# Mutating a minibinder against a Tat pathway signal protein

The target was a Tat pathway signal protein from Burkholderiaceae, possibly a single domain of it.

Target sequence: MTRRQFLSAFVAGGALLVPPVARAIDPGFWTRERQLWIRRDRPGRAREEFRVIYWANGQYDYNNYIRLCYLFRDSLTEDVAAINARLLDLMYGMQRWTELEAGVLLPIDLLSGYRTISHNRSLENAASNSEHPRGNAGDIRFPSVAPSITARRAKYFQMGGVGVYPSFTHVDVGRVREFVGKLPKRASQ

Starting binder: MDMIEFFNFSREEREIFEEFLRAKEEYRREFARNGFDPYSREGQEIRFEFIIFFIDRLLRSRRR

Folding the sequences together gives this model.
């Protein structure tokens, strides 16, 4: 394999990123669809819930990506912004990991996603939560899974920051880091 | 962190994991031969791909 062929395989994504021996082990894996099951509950509102294939055949699905960006919108202002697709990949991996250990597929409860800069500044943890205005972060929970367990799974991916809060886990795709968060004095998310 | 410590592997799952380690080591040698930077964006994506590959293999194995 030449250097150019090797690098081209990395850029093409999916099945082209792995050596031939890994492709032979499970040839279907590298084209298989990636589904996210994610929902959002807010007081006084109907549950918003998506089970969408966000990736297939080495590509993000544009329409389902847009639907996920809508779900992630700022809860205070309703502003929609582009969510970093690497965050969706992290959440997919965490959902798969959680399914493996739980023995059943569990949804992701999204408590907070995108935040406008002004909304984020109004929260006590603004410095430690600076990735929400960049569309890089989510505060999540899996039903019946402790936030510290979710954090342990997230840390394994080494894709960004991981914060443990009493009732949820912060994950992002910024600088790799860990922290323990405190509940804000005002319950705004 | 060692994945074996995360998962309670059966004998069959341990065999799958060992096969995965062999594939990963072969890939690592190809990386080194080609001057790959494991800390690049591409390196992080490859790490992600191998982790989900292994988890998917275990999930499929456990559903049999």
């Amino acid at each position: 394999m030449t250097r150019r062929q090797f690098l081209s395989a990395f850029v093409a994504g999916g099945a082209l990123l792995v050596p031939p021996v890994a492709r032979a082990i499970d040839p279907g894996f590298w084209t298989r669809e990636r589904q996210l099951w994610i929902r959002r509950d807010r007081p006084g509102r109907a549950r918003e819930e998506f089970r969408v294939i966000y990736w297939a055949n080495g590509q993000y699905d544009y329409n389902n990506y847009i639907r996920l960006c809508y779900l992630f919108r700022d809860s205070l202002t309703e502003d929609v912004a582009a969510i970093n697709a690497r965050l969706l990949d992290l959440m997919y991996g965490m959902q798969r990991w959680t399914e493996l250990e739980a023995g059943v597929l569990l949804p992701i409860d999204l408590l907070s996603g995108y935040r406008t800069i002004s909304h984020n500044r109004s929260l006590e943890n603004a410095a430690s939560n600076s990735e929400h205005p960049r569309g890089n972060a989510g505060d999540i929970r899996f039903p019946s899974v402790a936030p510290s367990i979710t954090a342990r799974r997230a840390k394994y991916f080494q894709m960004g920051g991981v914060g443990v809060y009493p009732s949820f886990t912060h994950v992002d795709v910024g600088r790799v880091r860990e922290f323990v968060g405190k509940l804000p004095k005002r319950a705004s998310q | 962190m060692d994945m074996i410590e995360f998962f309670n592997f059966s004998r069959e799952e341990r065999e799958i994991f060992e096969e995965f380690l062999r594939a990963k080591e072969e890939y690592r040698r190809e990386f080194a031969r080609n001057g790959f930077d494991p800390y690049s964006r591409e390196g992080q994506e490859i790490r992600f791909e191998f982790i989900i590959f292994f988890i998917d293999r275990l999930l499929r194995s456990r559903r049999r």

Nothing was tested at the bench: all structures and effects on binding are model predictions.

## 1. F48L and I52V

With F48L and I52V, recognition of the target was predicted to deteriorate sharply. Both positions lay on the binder's third helix. Residue 48 still touched the target's Asp89, Phe157 and Met159, and residue 52 its Phe29 and Tyr92. The smaller side chains probably filled this largely hydrophobic surface less well, though their effects could not be separated.

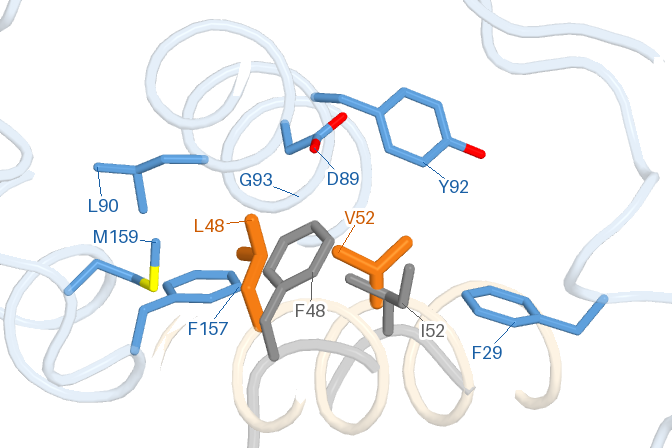
F48L and I52V near the target's Phe29, Tyr92 and Phe157, with old side chains gray, new ones orange and target residues blue. Each close-up shows one of several predicted models, with close polar atoms joined by dashes; a bond that most other predictions lack is treated as absent in the text.

## 2. N34R

Grafting N34R onto the starting design left its predicted grip about the same. Asn34, on the binder's second helix, had touched the target's Phe6 and hydrogen-bonded to the backbone of its Arg3. Arginine found no stable partner, suggesting those contacts were dispensable. The mutation was not kept.

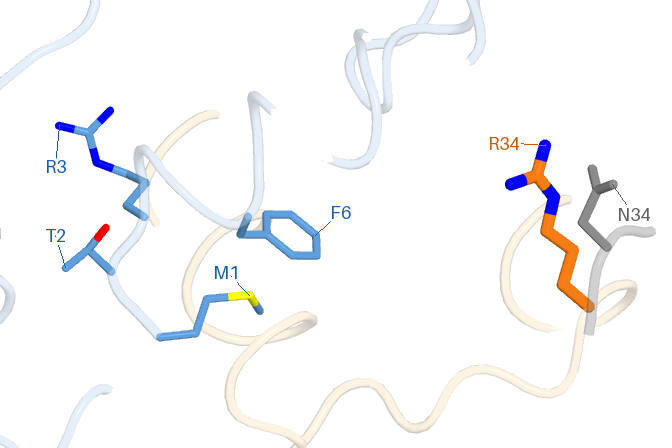
N34R beside the target's Arg3 and Phe6.

## 3. A23H and E49K

Given A23H and E49K, the candidate was expected to fall short of the starting design. The binder's new His23 reached the target's Val21 and Ile25. Lys49 still touched the target's Trp30, but the glutamate's salt bridge to its Arg34 was gone, and the binder shifted. Placing a positive charge near that arginine may have hurt, although the histidine could also have been responsible.

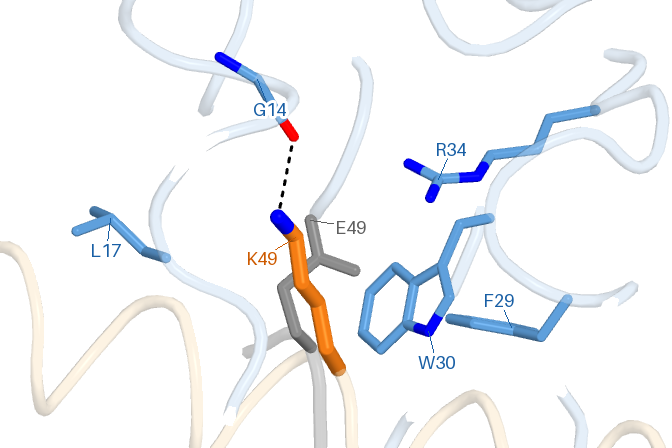
E49K near the target's Trp30 and Arg34.

## 4. E30Y and R57L

According to the model, E30Y with R57L likely had little effect on binding. The binder's Tyr30 lost the glutamate's contact with the target's Phe6, while Leu57 rested against the target's Ile25 as arginine had. The more hydrophobic side chains found no new partners, and neither was kept.

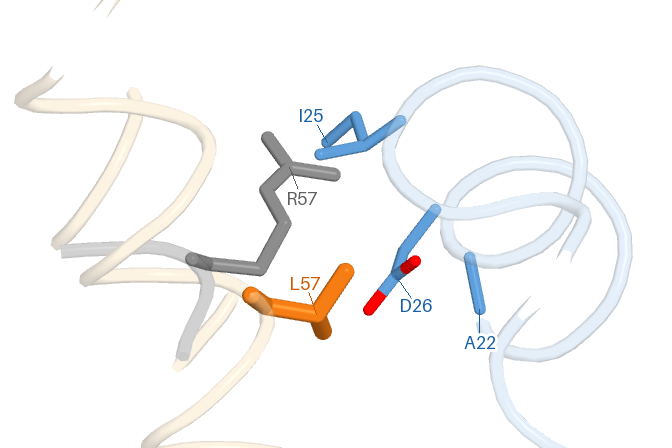
R57L next to the target's Ile25.

## 5. L59F

With L59F, predicted recognition deteriorated severely. Leu59, late in the binder's third helix, had nestled against the target's helical Arg96, Glu99 and Leu100. With phenylalanine, the model could not place the binder reliably. A rigid ring may have been too bulky here, but there were no dependable contacts to confirm that.

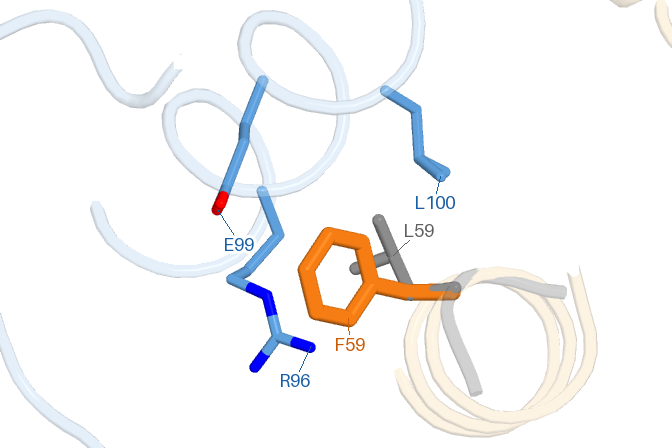
L59F with the target's Arg96, Glu99 and Leu100.

## 6. F7M

Introducing F7M left the modelled grip essentially unchanged. On the binder's first helix, methionine retained the phenylalanine's contacts with the target's Leu100 and Glu101 but lost Trp97. A flexible hydrophobic chain apparently served about as well as a ring. Phenylalanine stayed.

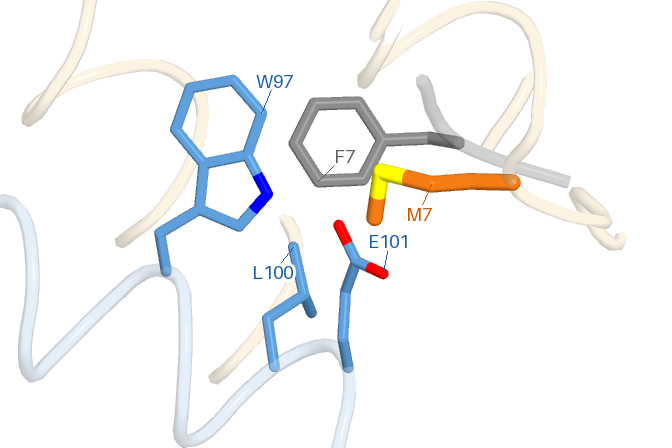
F7M beside the target's Trp97, Leu100 and Glu101.

## 7. R47K and I51R

Given R47K and I51R, the candidate was expected to roughly equal the starting design. Lys47 lost the binder's hydrogen bond to the backbone of the target's Tyr156 and its contact with Gln158. Arg51 picked up both, while still touching the target's Tyr156 and Phe157 as isoleucine had. One arginine seemed to substitute for the other from a helical turn away. The pair was not adopted.

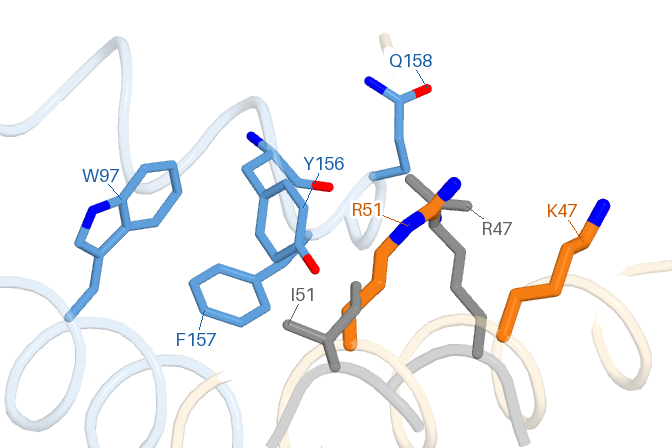
I51R and R47K near the target's Tyr156, Phe157 and Gln158.

## 8. S10T and Y39L

By the model's account, S10T with Y39L likely enhanced binding, and this candidate became the best design so far. Both positions were in binder loops. Residue 10 had no persistent target contact before or after, and Leu39 only grazed the target's Gln158 and Val176, where tyrosine had made no lasting contact. The binder's Glu49 also lost its salt bridge to the target's Arg34. These contacts did not explain the gain.

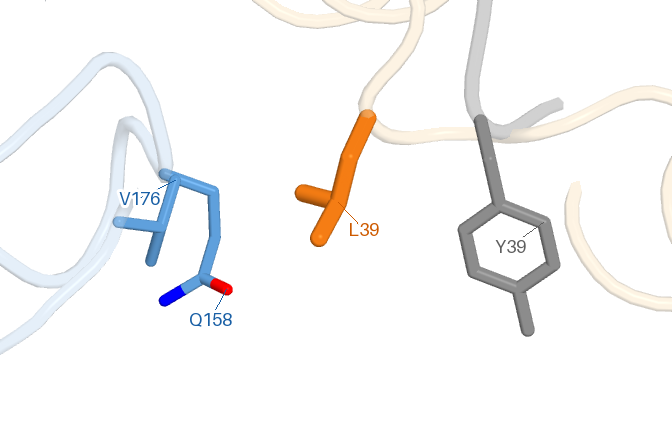
Y39L near the target's Gln158 and Val176.

## 9. L39F and R60S

With L39F and R60S, recognition was predicted to fall far below that of the best design so far. The binder's Phe39 lost the leucine's faint contacts. Arg60 had formed a salt bridge with the target's Asp26 while lying against its like-charged Arg32, and serine reached neither. Losing that bridge was a plausible cause, but so was restoring an aromatic ring at 39.

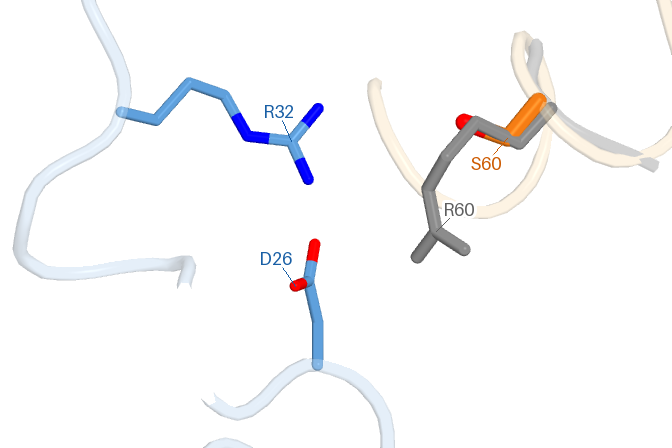
R60S with the target's Asp26 and Arg32.

## 10. F53Q

Grafting F53Q onto the best design so far barely altered its predicted grip. The binder's Phe53 had covered the target's Ala22, Ile25, Asp26 and Phe29. Glutamine kept the last two and hydrogen-bonded to the Asp26 backbone, perhaps offsetting the lost packing. The position evidently tolerated a polar residue, but the mutation was not kept.

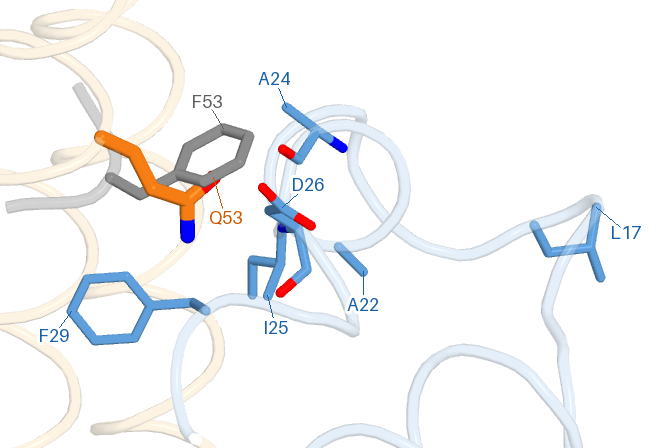
F53Q near the target's Ile25, Asp26 and Phe29.

## 11. F50I and F53H

Given F50I and F53H, the candidate was expected to surpass the best design so far, and it took over that role. Binder residue 50 had no consistent target contact in either form. His53 touched the target's Ile25 and Asp26 and hydrogen-bonded to the latter, which phenylalanine's ring could not do.

The binder also shifted, bringing its Phe48 against the target's Phe29 and its Glu45 against the target's Trp30. The new bond or the new seating may have helped, but neither mutation could be credited alone.

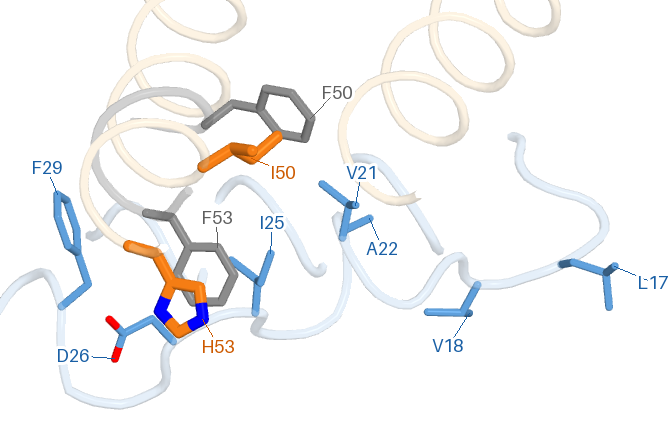
F53H and F50I near the target's Ala22, Ile25, Asp26 and Phe29.

## 12. Q44A and I55V

From what the model said, Q44A with I55V likely diminished binding. The binder's Gln44 had hydrogen-bonded to the target's Arg86 and Gln158 backbone, and alanine could do neither. Val55 kept the isoleucine's contacts with the target's Arg96, Trp97 and Leu100. The binder moved, and its Arg47 and His53 lost their bonds to the target's Tyr156 and Asp26, respectively. Either shortened side chain could have unsettled the helix.

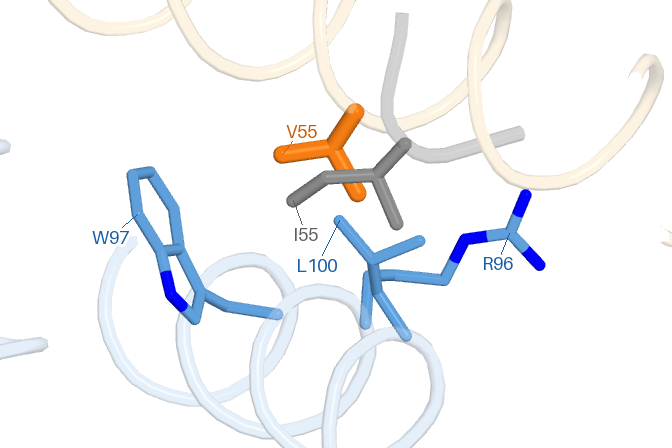
I55V against the target's Arg96, Trp97 and Leu100.

## 13. L59I and R63Q

With L59I and R63Q, predicted recognition continued much as before. The binder's Ile59 touched the target's Glu99 and Leu100 just as leucine had. Gln63 gave up a salt bridge to the target's Glu99, but also removed a positive charge near its Arg96, so the two effects may have cancelled. Neither mutation was carried forward.

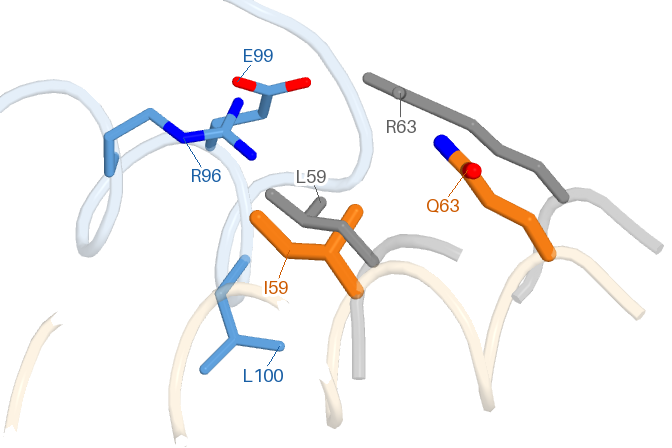
L59I and R63Q beside the target's Arg96, Glu99 and Leu100.

## 14. E49A

Adding E49A tightened the modelled grip, making this candidate the best design so far. The binder's Glu49 had lain against the target's Phe29 and Trp30, hydrogen-bonding to the tryptophan. Alanine gave up that bond but touched both rings and the target's Ile25 as well. A small nonpolar group probably suited this greasy patch better than a charge that prefers water, which would also fit the earlier result with lysine.

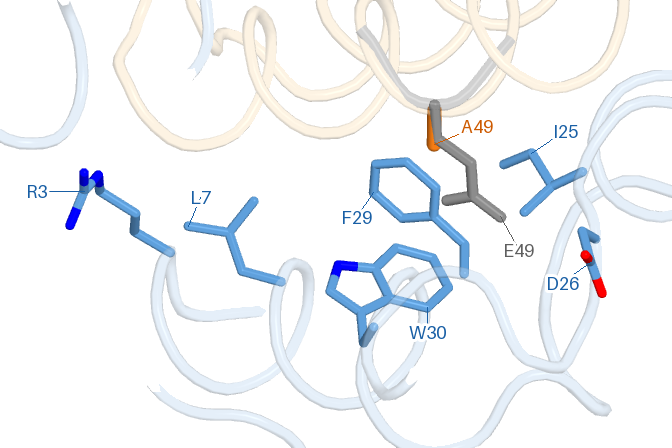
E49A among the target's Ile25, Phe29 and Trp30.

## 15. I52M

Given I52M, the candidate was expected to bind less well than the best design so far. Methionine kept the isoleucine's contacts with the target's Phe29 and Tyr92 and extended to its Gly93 and Arg96, while the binder's Ile55 lost the target's Leu100. Since valine had also appeared in a weaker candidate, the site probably favored isoleucine's particular size and shape over extra reach.

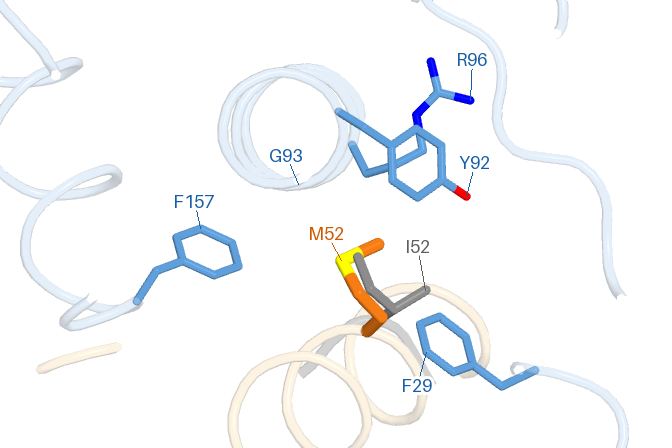
I52M near the target's Phe29, Tyr92, Gly93 and Arg96.

## 16. Q44E and L58F

The model indicated that Q44E with L58F likely diminished binding greatly. The binder's Glu44 gained a salt bridge to the target's Arg86 but lost the glutamine's hydrogen bond to its Gln158 backbone. Phe58 touched the target's Leu100, as leucine had. Farther away, the binder's Glu42 lost its salt bridge to the target's Arg3. The missing amide at 44 or the added bulk at 58 might have been responsible.

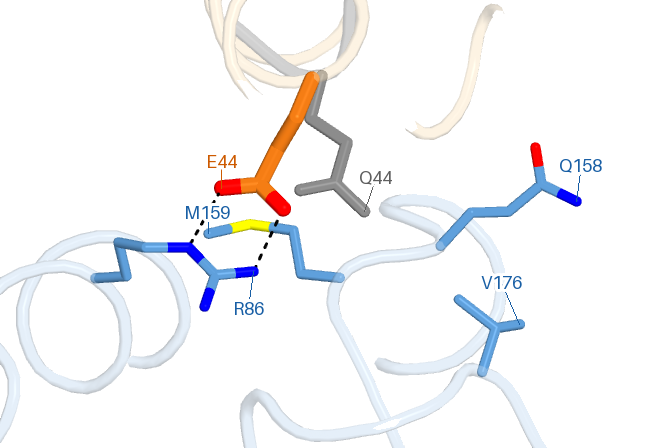
Q44E with the target's Arg86, Gln158 and Met159.

## 17. N34R

With N34R, now on the updated binder, recognition was again predicted to stay about level. This time arginine touched the target's Ala15 and Leu16 in place of the asparagine's contact with its Phe6. The binder's Glu45 gained a salt bridge to the target's Arg3, while its Glu30 and Phe31 lost some packing. The exchanges apparently balanced, and asparagine stayed.

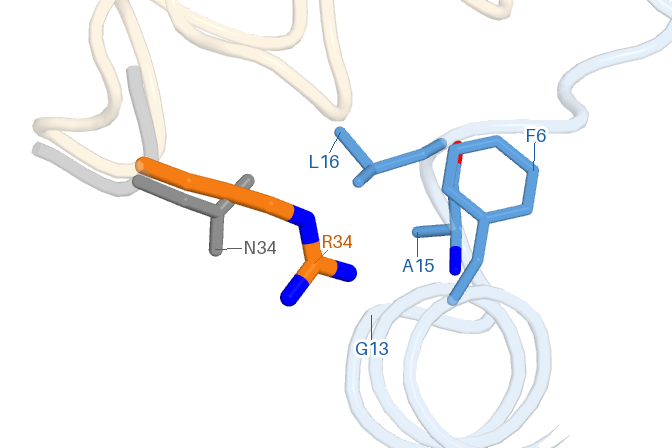
N34R near the target's Phe6, Ala15 and Leu16.

## 18. M3I and L59M

Grafting on M3I and L59M left the predicted grip much the same, and neither was kept. The binder's Ile3 lost the methionine's contact with the target's Trp97 and only brushed its Glu101. Met59 kept the target's Glu99 and Leu100 and added Arg96. Like isoleucine, it seemed to fit where phenylalanine had not.

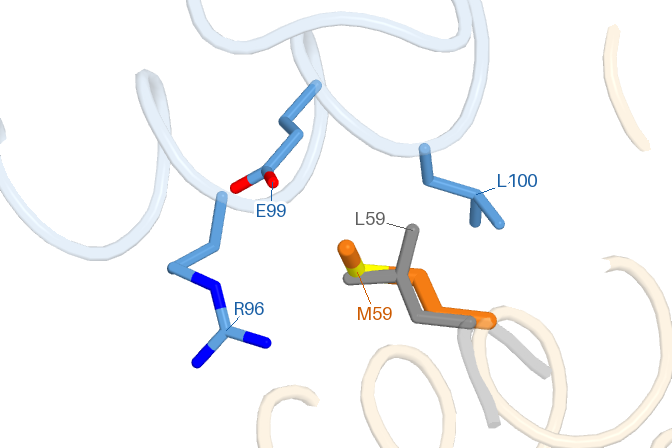
L59M against the target's Arg96, Glu99 and Leu100.

## The resulting design

The best design overall was candidate 14, carrying S10T, Y39L, E49A, F50I and F53H. It was predicted to bind far better than the starting design, with a confidently modelled interface.

Final binder: MDMIEFFNFTREEREIFEEFLRAKEEYRREFARNGFDPLSREGQEIRFAIIIHFIDRLLRSRRR

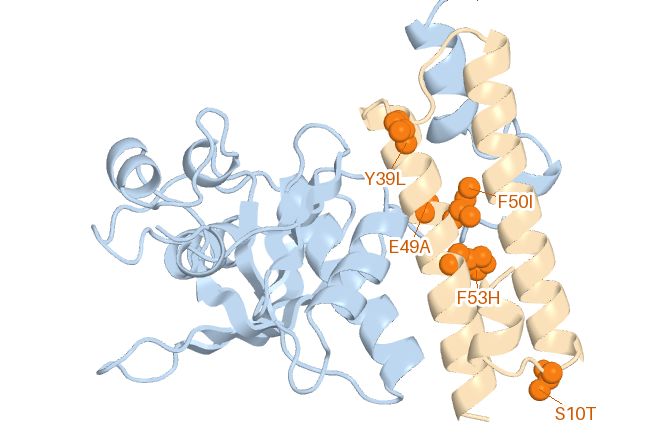
The final complex, with the target pale blue, the binder pale orange and side chains that differ from the start as orange spheres.

## What the predictions favored

The binder's third helix carried most of the interface. The predictions favored keeping its hydrophobic face: Phe48 and Ile52 against the target's Phe29 and Tyr92, and Ile55 and Leu58 by the target's Leu100. The evidence was most direct for Ile52, as the other three changed only in pairs. Binder position 59 accepted leucine, isoleucine or methionine.

Facing the target's Ile25, Phe29 and Trp30, the model preferred a small nonpolar residue at binder position 49. Position 53 accepted hydrogen-bonding side chains near the target's Asp26, with histidine favored in combination with Ile50. Gln44 and Arg47 supplied the binder's hydrogen bonds to the target backbone at Gln158 and Tyr156. Leu39 was favored together with Thr10, for unclear reasons, while binder positions 7 and 34 tolerated the replacements tried.

The predictions argued against phenylalanine at binder position 59, methionine at 52 and a charge at 49. Less conclusively, they disfavored shrinking 48, 52 or 55, replacing Gln44, and putting phenylalanine at 39 or 58. Removing Arg60 was also suspect, although it made no steady contact in the final complex.